# Substitutions in a minibinder against a PQQ enzyme-like repeat protein

The target was a PQQ enzyme-like repeat protein from Sulfurisoma sediminicola, possibly a single domain of it.

Target sequence: MFMFLLLDTRTGQITQVQWNIETEKRFTEPLNLKPLVADGKPGRFTLYPTQNVYTFILLDQVSGNSWQVQWGKNPLITPIN

Starting minibinder: SEEEIEKEVEKDLKEVKKEFKKFEKGVKKGEKPPSDPPKSIQKKYGFQPIAMPNYTEEDEKLSLDEFLEAADIFIEDAEEIIKNIMKERLKQ

Here is the predicted structure of the unmutated complex.
């Protein structure tokens, strides 16, 4: 089983990839469909792991806003501030 | 155009490959995937592998040879998956 997130650092858009040797257990899914900002530049957004393997923090380094990111079958992106 | 999209995707993929190669090396040595934040300043994309997934029980059932074979297949598939994500982003 292999998993990763791909972050567009300009927009804050995240795609999860879950992979398994069993094809029916594979899926790729965007976590958020729309850019969080209109004028982002590379490096604006950063993902940080937490002690919960299912949860990351997404930080907008320009605004200081952050989001709790939950990946998995029922993903959720929730503003923290 | 489709040619401009492909050219941009190949350019963007080069930025991710360094982190993806670190992941590949770790997996083939039997190490857990790294979970450090992406080193992302000035890069369009961050590659964030996920360590210690909920599927550890399934992984524990594989022999070392079976795990390494699955890893080889995953590495080939993942590059194509990443390309497709990047292509879809450019079409938006």
């Amino acid at each position: 089983m292999f998993m990763f997130l791909l972050l567009d650092t300009r927009t804050g858009q995240i795609t999860q990839v879950q992979w398994n040797i069993e094809t029916e257990k594979r899926f790729t899914e965007p976590l958020n469909l729309k850019p969080l900002v209109a004028d982002g530049k590379p490096g604006r957004f950063t993902l940080y792991p937490t002690q919960n393997v299912y949860t990351f923090i997404l930080l907008d380094q320009v605004s200081g806003n952050s989001w709790q990111v939950q990946w998995g079958k029922n993903p959720l992106i929730t503003p923290i501030n | 155009s489709e040619e401009e999209i492909e050219k941009e995707v190949e350019k963007d993929l080069k930025e991710v490959k360094k982190e993806f190669k670190k992941f590949e090396k770790g997996v083939k040595k039997g190490e857990k995937p790294p979970s450090d934040p992406p080193k992302s300043i000035q890069k369009k994309y961050g590659f964030q592998p996920i360590a210690m997934p909920n599927y550890t029980e399934e992984d524990e059932k594989l022999s070392l040879d079976e795990f390494l074979e699955a890893a080889d297949i995953f590495i080939e598939d993942a590059e194509e998956i990443i390309k497709n994500i990047m292509k879809e982003r450019l079409k938006q």

All structures and effects described here are a model's predictions, plausible but not verified by experiment.

1. Changing binder phenylalanine 74 to histidine was predicted to be severely damaging. From helix 3, Phe74 had rested against target Phe2, Phe4 and Trp19, whereas the variant could not be placed reliably. A smaller, polar ring probably suited this aromatic patch poorly.

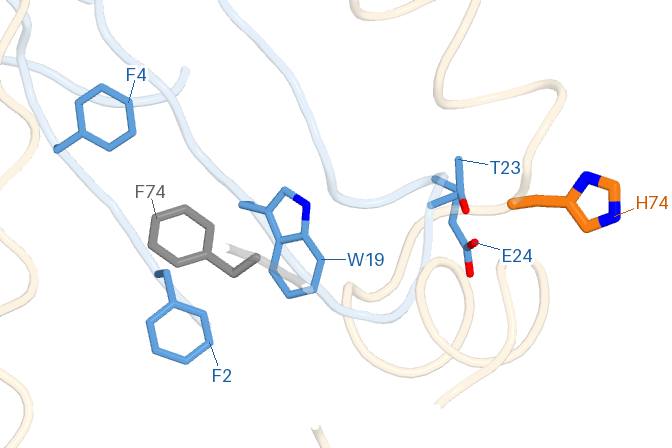
Phenylalanine 74 to histidine, overlaid on the parent's pose near target Phe2, Phe4 and Trp19, with the old side chain gray, the new one orange and target residues blue. These views use one predicted model apiece and draw its polar contacts as dashes; the discussion ignores those that don't recur across predictions.

2. Tyrosine 55 to phenylalanine scored above the starting design and gave a new parent. The loop tyrosine had made no consistent contact, while the phenylalanine grazed target Met1, and binder Gln92 gained a hydrogen bond to target Arg10. Losing the hydroxyl may have suited the nonpolar methionine, though so light a touch explained little.

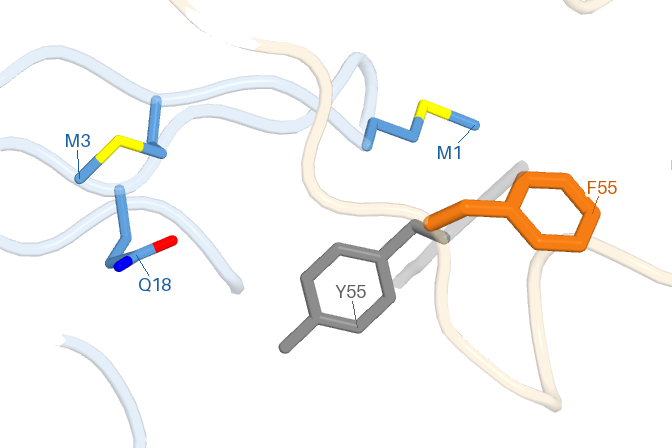
Tyrosine 55 to phenylalanine, with target Met1, Met3 and Gln18.

3. Glutamine 48 to arginine, isoleucine 50 to phenylalanine, phenylalanine 55 to alanine and aspartate 77 to valine were together predicted to destabilize the complex greatly. No dependable pose emerged. In the parent, strand residues Gln48 and Ile50 had paired with the backbone of target Leu7 and Leu5, and Asp77 had formed a hydrogen bond to target Trp19 and a salt bridge to Arg26. Valine could make neither of those side-chain bonds, but the blame could not be assigned.

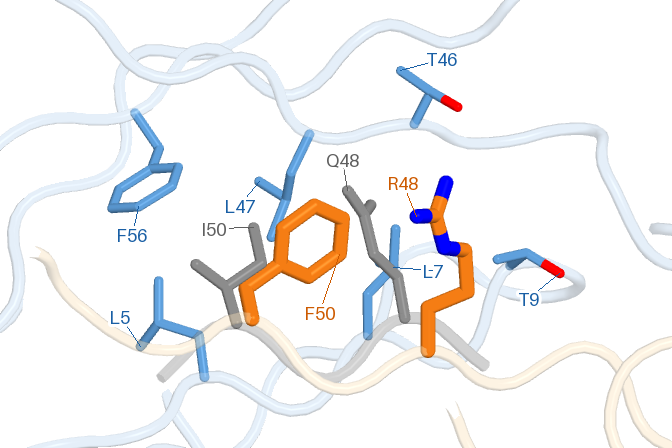
Glutamine 48 to arginine and isoleucine 50 to phenylalanine, with target Leu5, Leu7, Leu47 and Phe56.

4. A variant with phenylalanine 23 to valine, aspartate 59 to glycine, phenylalanine 67 to leucine and arginine 89 to methionine was far inferior by the score. Its position on the target was uncertain. Both phenylalanines had leaned on target Phe2, Asp59 had held Met1, and Arg89 had paired with Asp8. Weakening several supports at once may have been too much.

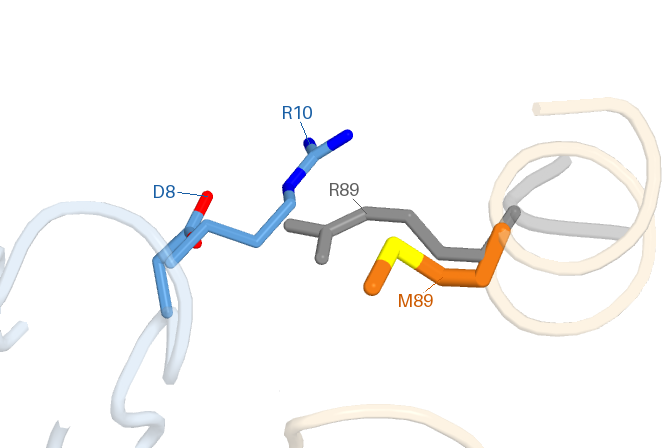
Arginine 89 to methionine, overlaid on the parent's pose beside target Asp8 and Arg10.

5. Methionine 52 to isoleucine, aspartate 59 to glutamate, phenylalanine 67 to lysine and isoleucine 73 to leucine were jointly predicted to boost binding, and all were carried forward. Ile52 kept the methionine's contacts with target Met3, Leu5, Phe56 and Trp71, and Leu73 stayed on target Trp19 and Ile21. The longer Glu59 traded a hydrogen bond to the target's Met1 backbone for one to Asn20. Lys67 only brushed target Phe2, but binder Phe55 now settled against Met1 and Phe2, perhaps compensating.

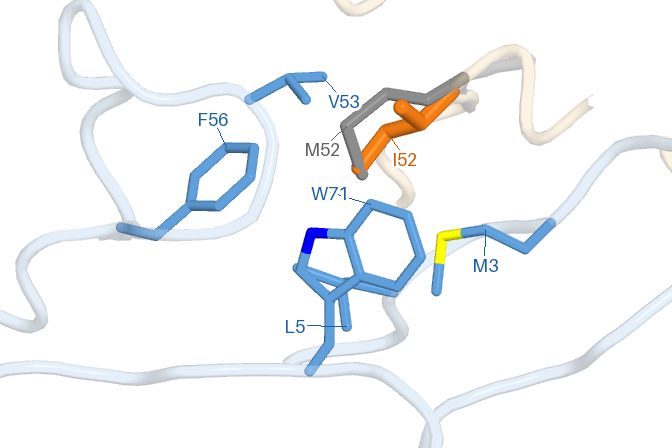
Methionine 52 to isoleucine, with target Met3, Leu5, Phe56 and Trp71.

6. Glutamine 48 to asparagine, isoleucine 52 to threonine and alanine 71 to serine scored far below the parent. The backbone pairing survived, but the shorter Asn48 no longer reached target Leu47, and Thr52 lost target Leu5 and Phe56. Ser71 remained against target Phe2. Placing hydroxyls on nonpolar surfaces probably added to the cost of the lost packing.

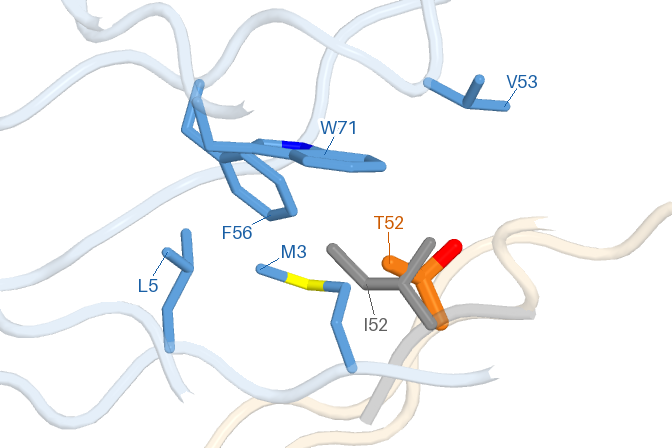
Isoleucine 52 to threonine, with target Met3, Leu5, Phe56 and Trp71.

7. Combining tyrosine 45 to methionine, isoleucine 52 to valine, leucine 73 to lysine and phenylalanine 74 to leucine was predicted to diminish binding sharply. Met45 gained a backbone hydrogen bond to target Thr9. However, Val52 let go of target Leu5, Lys73 of Ile21, and Leu74 of Met3 and Phe4. Thinner hydrophobic packing was the likely cause.

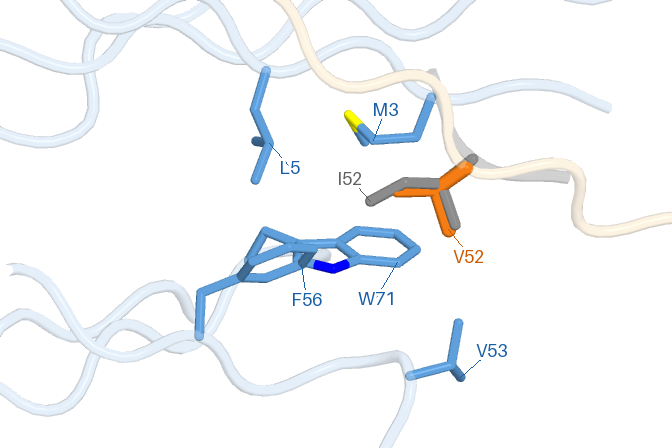
Isoleucine 52 to valine, with target Met3, Leu5, Phe56 and Trp71.

8. On its own, glutamate 59 to alanine was inferior by the score. The glutamate had lain along target Met1 and hydrogen-bonded to Asn20, whereas alanine scarcely reached Met1. This loop position seemed to benefit from both length and a polar tip.

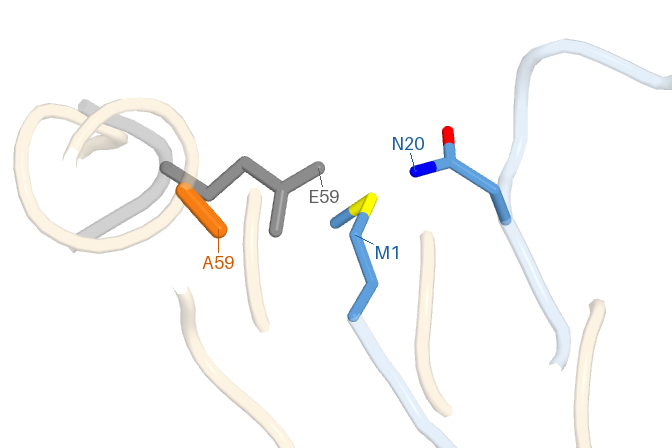
Glutamate 59 to alanine, with target Met1 and Asn20.

9. Glutamine 42 to asparagine, alanine 70 to valine and alanine 78 to valine were predicted to be damaging as a set. Position 42 still only skimmed target Thr9, and Val78 stayed on Phe4, while Val70 exchanged target Met1 for Phe2. Binder Asn54 and Glu59 lost their hydrogen bonds to target Gln18 and Asn20, so the extra bulk on helix 3 may have displaced the nearby strand end and loop.

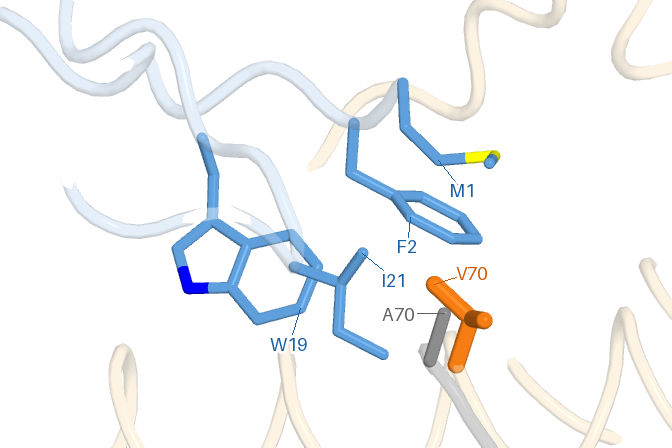
Alanine 70 to valine, with target Met1, Phe2, Trp19 and Ile21.

10. Glutamine 42 to histidine, phenylalanine 55 to histidine, alanine 71 to glycine and isoleucine 81 to valine scored well below the parent, by a large margin. The binder shifted, and neither histidine found a stable contact. Position 55 gave up target Met1 and Phe2, Gly71 hardly met Phe2, and Val81 fell short of Phe4. The target's exposed nonpolar side chains were probably left less well covered.

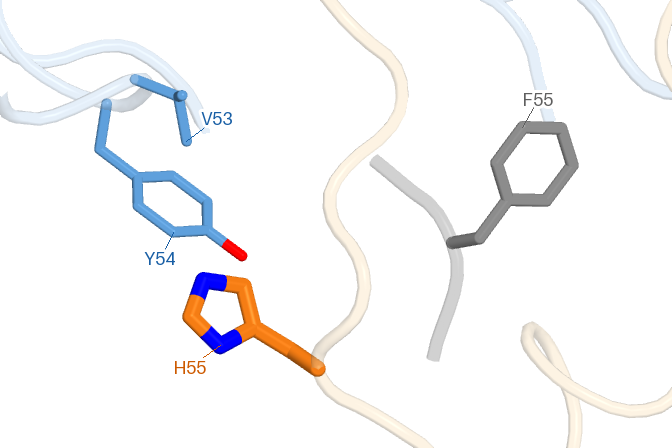
Phenylalanine 55 to histidine, with the old binder overlaid on the new pose near target Val53 and Tyr54.

11. Together, lysine 43 to arginine, phenylalanine 55 to leucine and lysine 67 to methionine were predicted to destabilize the complex strongly. The binder adopted a different pose, in which Arg43 grazed target Thr9 and Pro42, Met67 met Met1, and Leu55 had no lasting partner. Losing the ring that had covered target Met1 and Phe2 may have contributed.

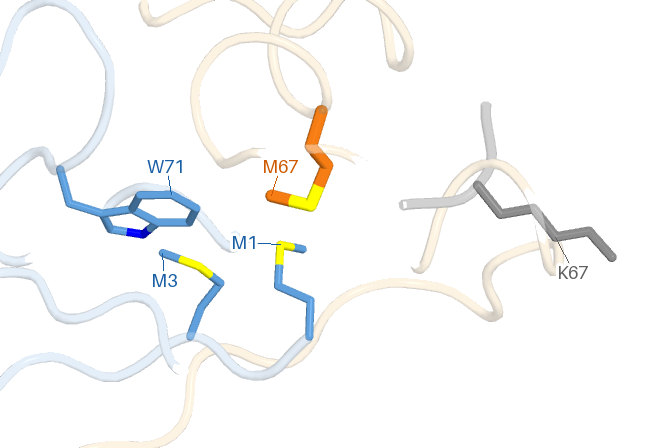
Lysine 67 to methionine, with the old binder overlaid on the new pose near target Met1, Met3 and Trp71.

12. Leucine 62 to valine, alanine 70 to isoleucine and phenylalanine 74 to tyrosine proved much inferior by the score. Tyr74 kept the phenylalanine's partners and added a hydrogen bond to the backbone of target Met3. Val62 and Ile70 both left target Met1, with Ile70 moving onto Phe2, and binder Glu59 swapped target Asn20 for the Met1 backbone. Crowding was possible, but the contacts did not explain so large a drop.

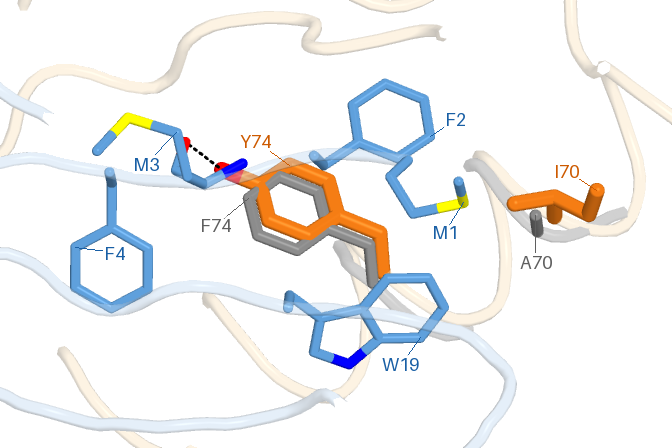
Phenylalanine 74 to tyrosine and alanine 70 to isoleucine, with target Met1, Phe2, Met3, Phe4 and Trp19.

13. Phenylalanine 74 to leucine, this time alone, was predicted to diminish binding greatly. Leucine kept target Phe2 and Trp19 and picked up Met1, but lost Met3 and Phe4, and the whole binder slid. Taken with the histidine in round 1, this suggested that the site needed a large, flat, nonpolar ring.

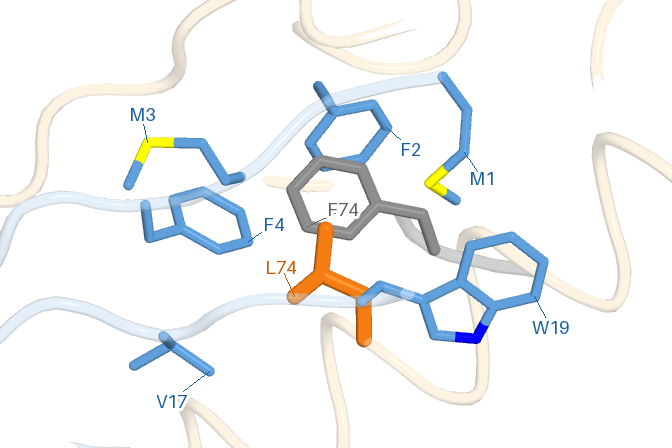
Phenylalanine 74 to leucine, with target Phe2, Met3, Phe4 and Trp19.

14. Lysine 32 to asparagine, proline 37 to leucine and proline 49 to phenylalanine were predicted to be advantageous, and the variant became the parent. Loop positions 32 and 37 had no regular target contact before or after. Pro49 had only brushed target Leu5 and Leu6, whereas Phe49 lay against Phe4. Binder Glu59 also gained a hydrogen bond to the target's Met1 backbone, although Ile52 lost target Leu5. Replacing proline may have favored a regular strand, but that substitution was not isolated.

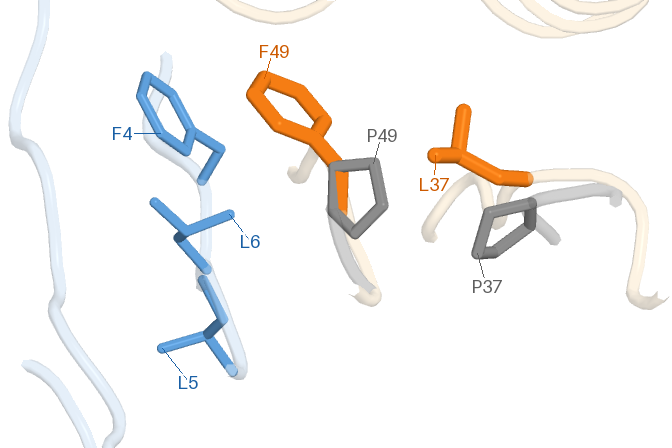
Proline 49 to phenylalanine and proline 37 to leucine, with target Phe4, Leu5 and Leu6.

15. Phenylalanine 49 to valine, isoleucine 52 to methionine and glutamate 80 to lysine scored level with the parent, which was retained. Val49 still met target Phe4, Met52 kept Met3, Phe56 and Trp71, and position 80 stayed clear of the target. An aromatic ring therefore appeared unnecessary at 49.

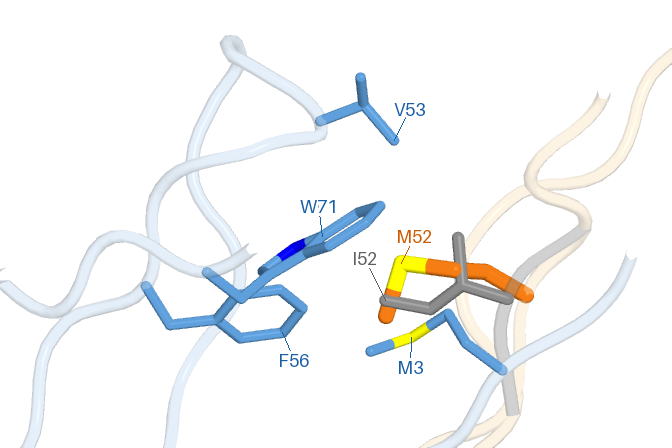
Isoleucine 52 to methionine, with target Met3, Phe56 and Trp71.

16. The single substitution lysine 43 to glutamate was predicted to be highly damaging. The helix 2 lysine had merely skimmed target Pro42, and the glutamate had no consistent partner. Elsewhere, binder Asn54 lost target Phe2, Gln18 and Trp71. The charge reversal may have acted indirectly, since the local contacts did not account for the result.

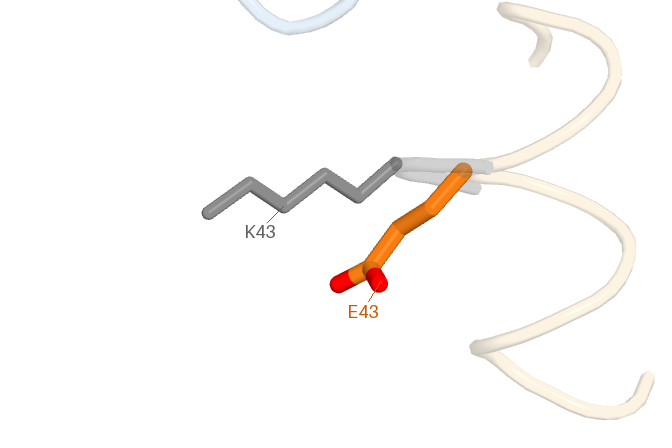
Lysine 43 to glutamate, with no target residue near enough to be drawn.

17. Alanine 51 to tyrosine, isoleucine 52 to proline, phenylalanine 55 to leucine and phenylalanine 74 to histidine scored far below the parent. Tyr51 gained packing against target Phe4, but His74 lost it, and Leu55 left target Met1. Pro52, which has no amide hydrogen, lost the backbone bond to target Met3, and binder Asn54 lost its own to Met1. The strand pairing had apparently frayed, on top of a histidine already costly in round 1.

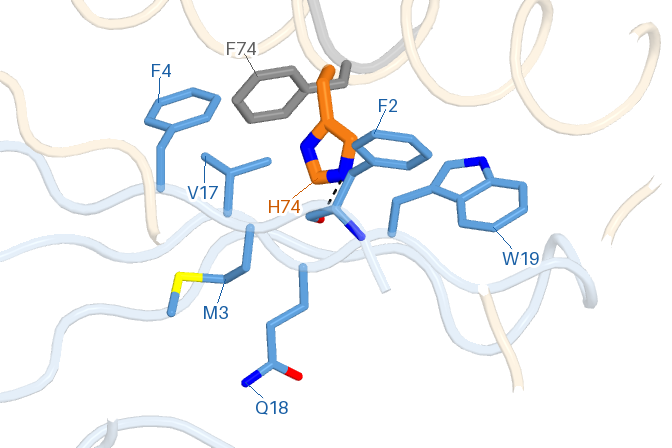
Phenylalanine 74 to histidine, with the old binder overlaid on the new pose near target Phe2, Met3, Phe4 and Trp19.

18. Arginine 89 to tyrosine was predicted to be tolerated, with no clear gain, so the parent stood. The arginine had formed a salt bridge with target Asp8 but also sat against the like-charged Arg10. Tyrosine touched target Arg10 and Pro42 only lightly. The lost attraction and the relieved repulsion may have cancelled.

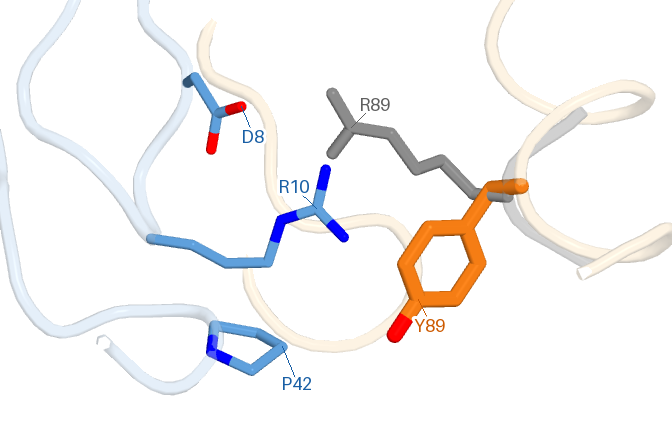
Arginine 89 to tyrosine, with target Asp8, Arg10 and Pro42.

The best design came from round 14 and carried the substitutions of rounds 2, 5 and 14. It scored far above the start, and its interface was modelled with confidence.

Final sequence: SEEEIEKEVEKDLKEVKKEFKKFEKGVKKGENPPSDLPKSIQKKYGFQFIAIPNFTEEEEKLSLDEKLEAADLFIEDAEEIIKNIMKERLKQ

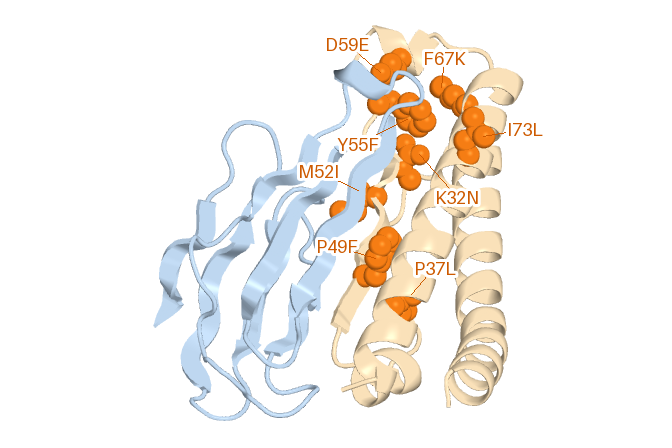
The final complex, with the target pale blue, the binder pale orange and side chains that differ from the start as orange spheres.

The predictions favored a binder strand paired along the target's N-terminal strand, with the backbones of Gln48, Ile50, Ile52 and Asn54 bonded to target Leu7, Leu5, Met3 and Met1. Position 52 suited isoleucine or methionine against target Met3, Phe56 and Trp71, and position 49 accepted phenylalanine or valine against Phe4. The clearest side-chain preference was phenylalanine at 74, among target Phe2, Phe4 and Trp19. Phenylalanine was also favored at 55, over target Met1 and Phe2, as was glutamate at 59, reaching Asn20. Binder Asp77 bonded to target Trp19 and Arg26 but was never tested alone, while the salt bridge from Arg89 appeared dispensable.

The predictions argued against histidine or leucine at binder position 74, alanine at 59 and glutamate at 43. Less certainly, because these came only in combinations, they disfavored smaller residues or proline at 52, smaller or polar residues at 55, added bulk at 70, and glycine or serine at 71.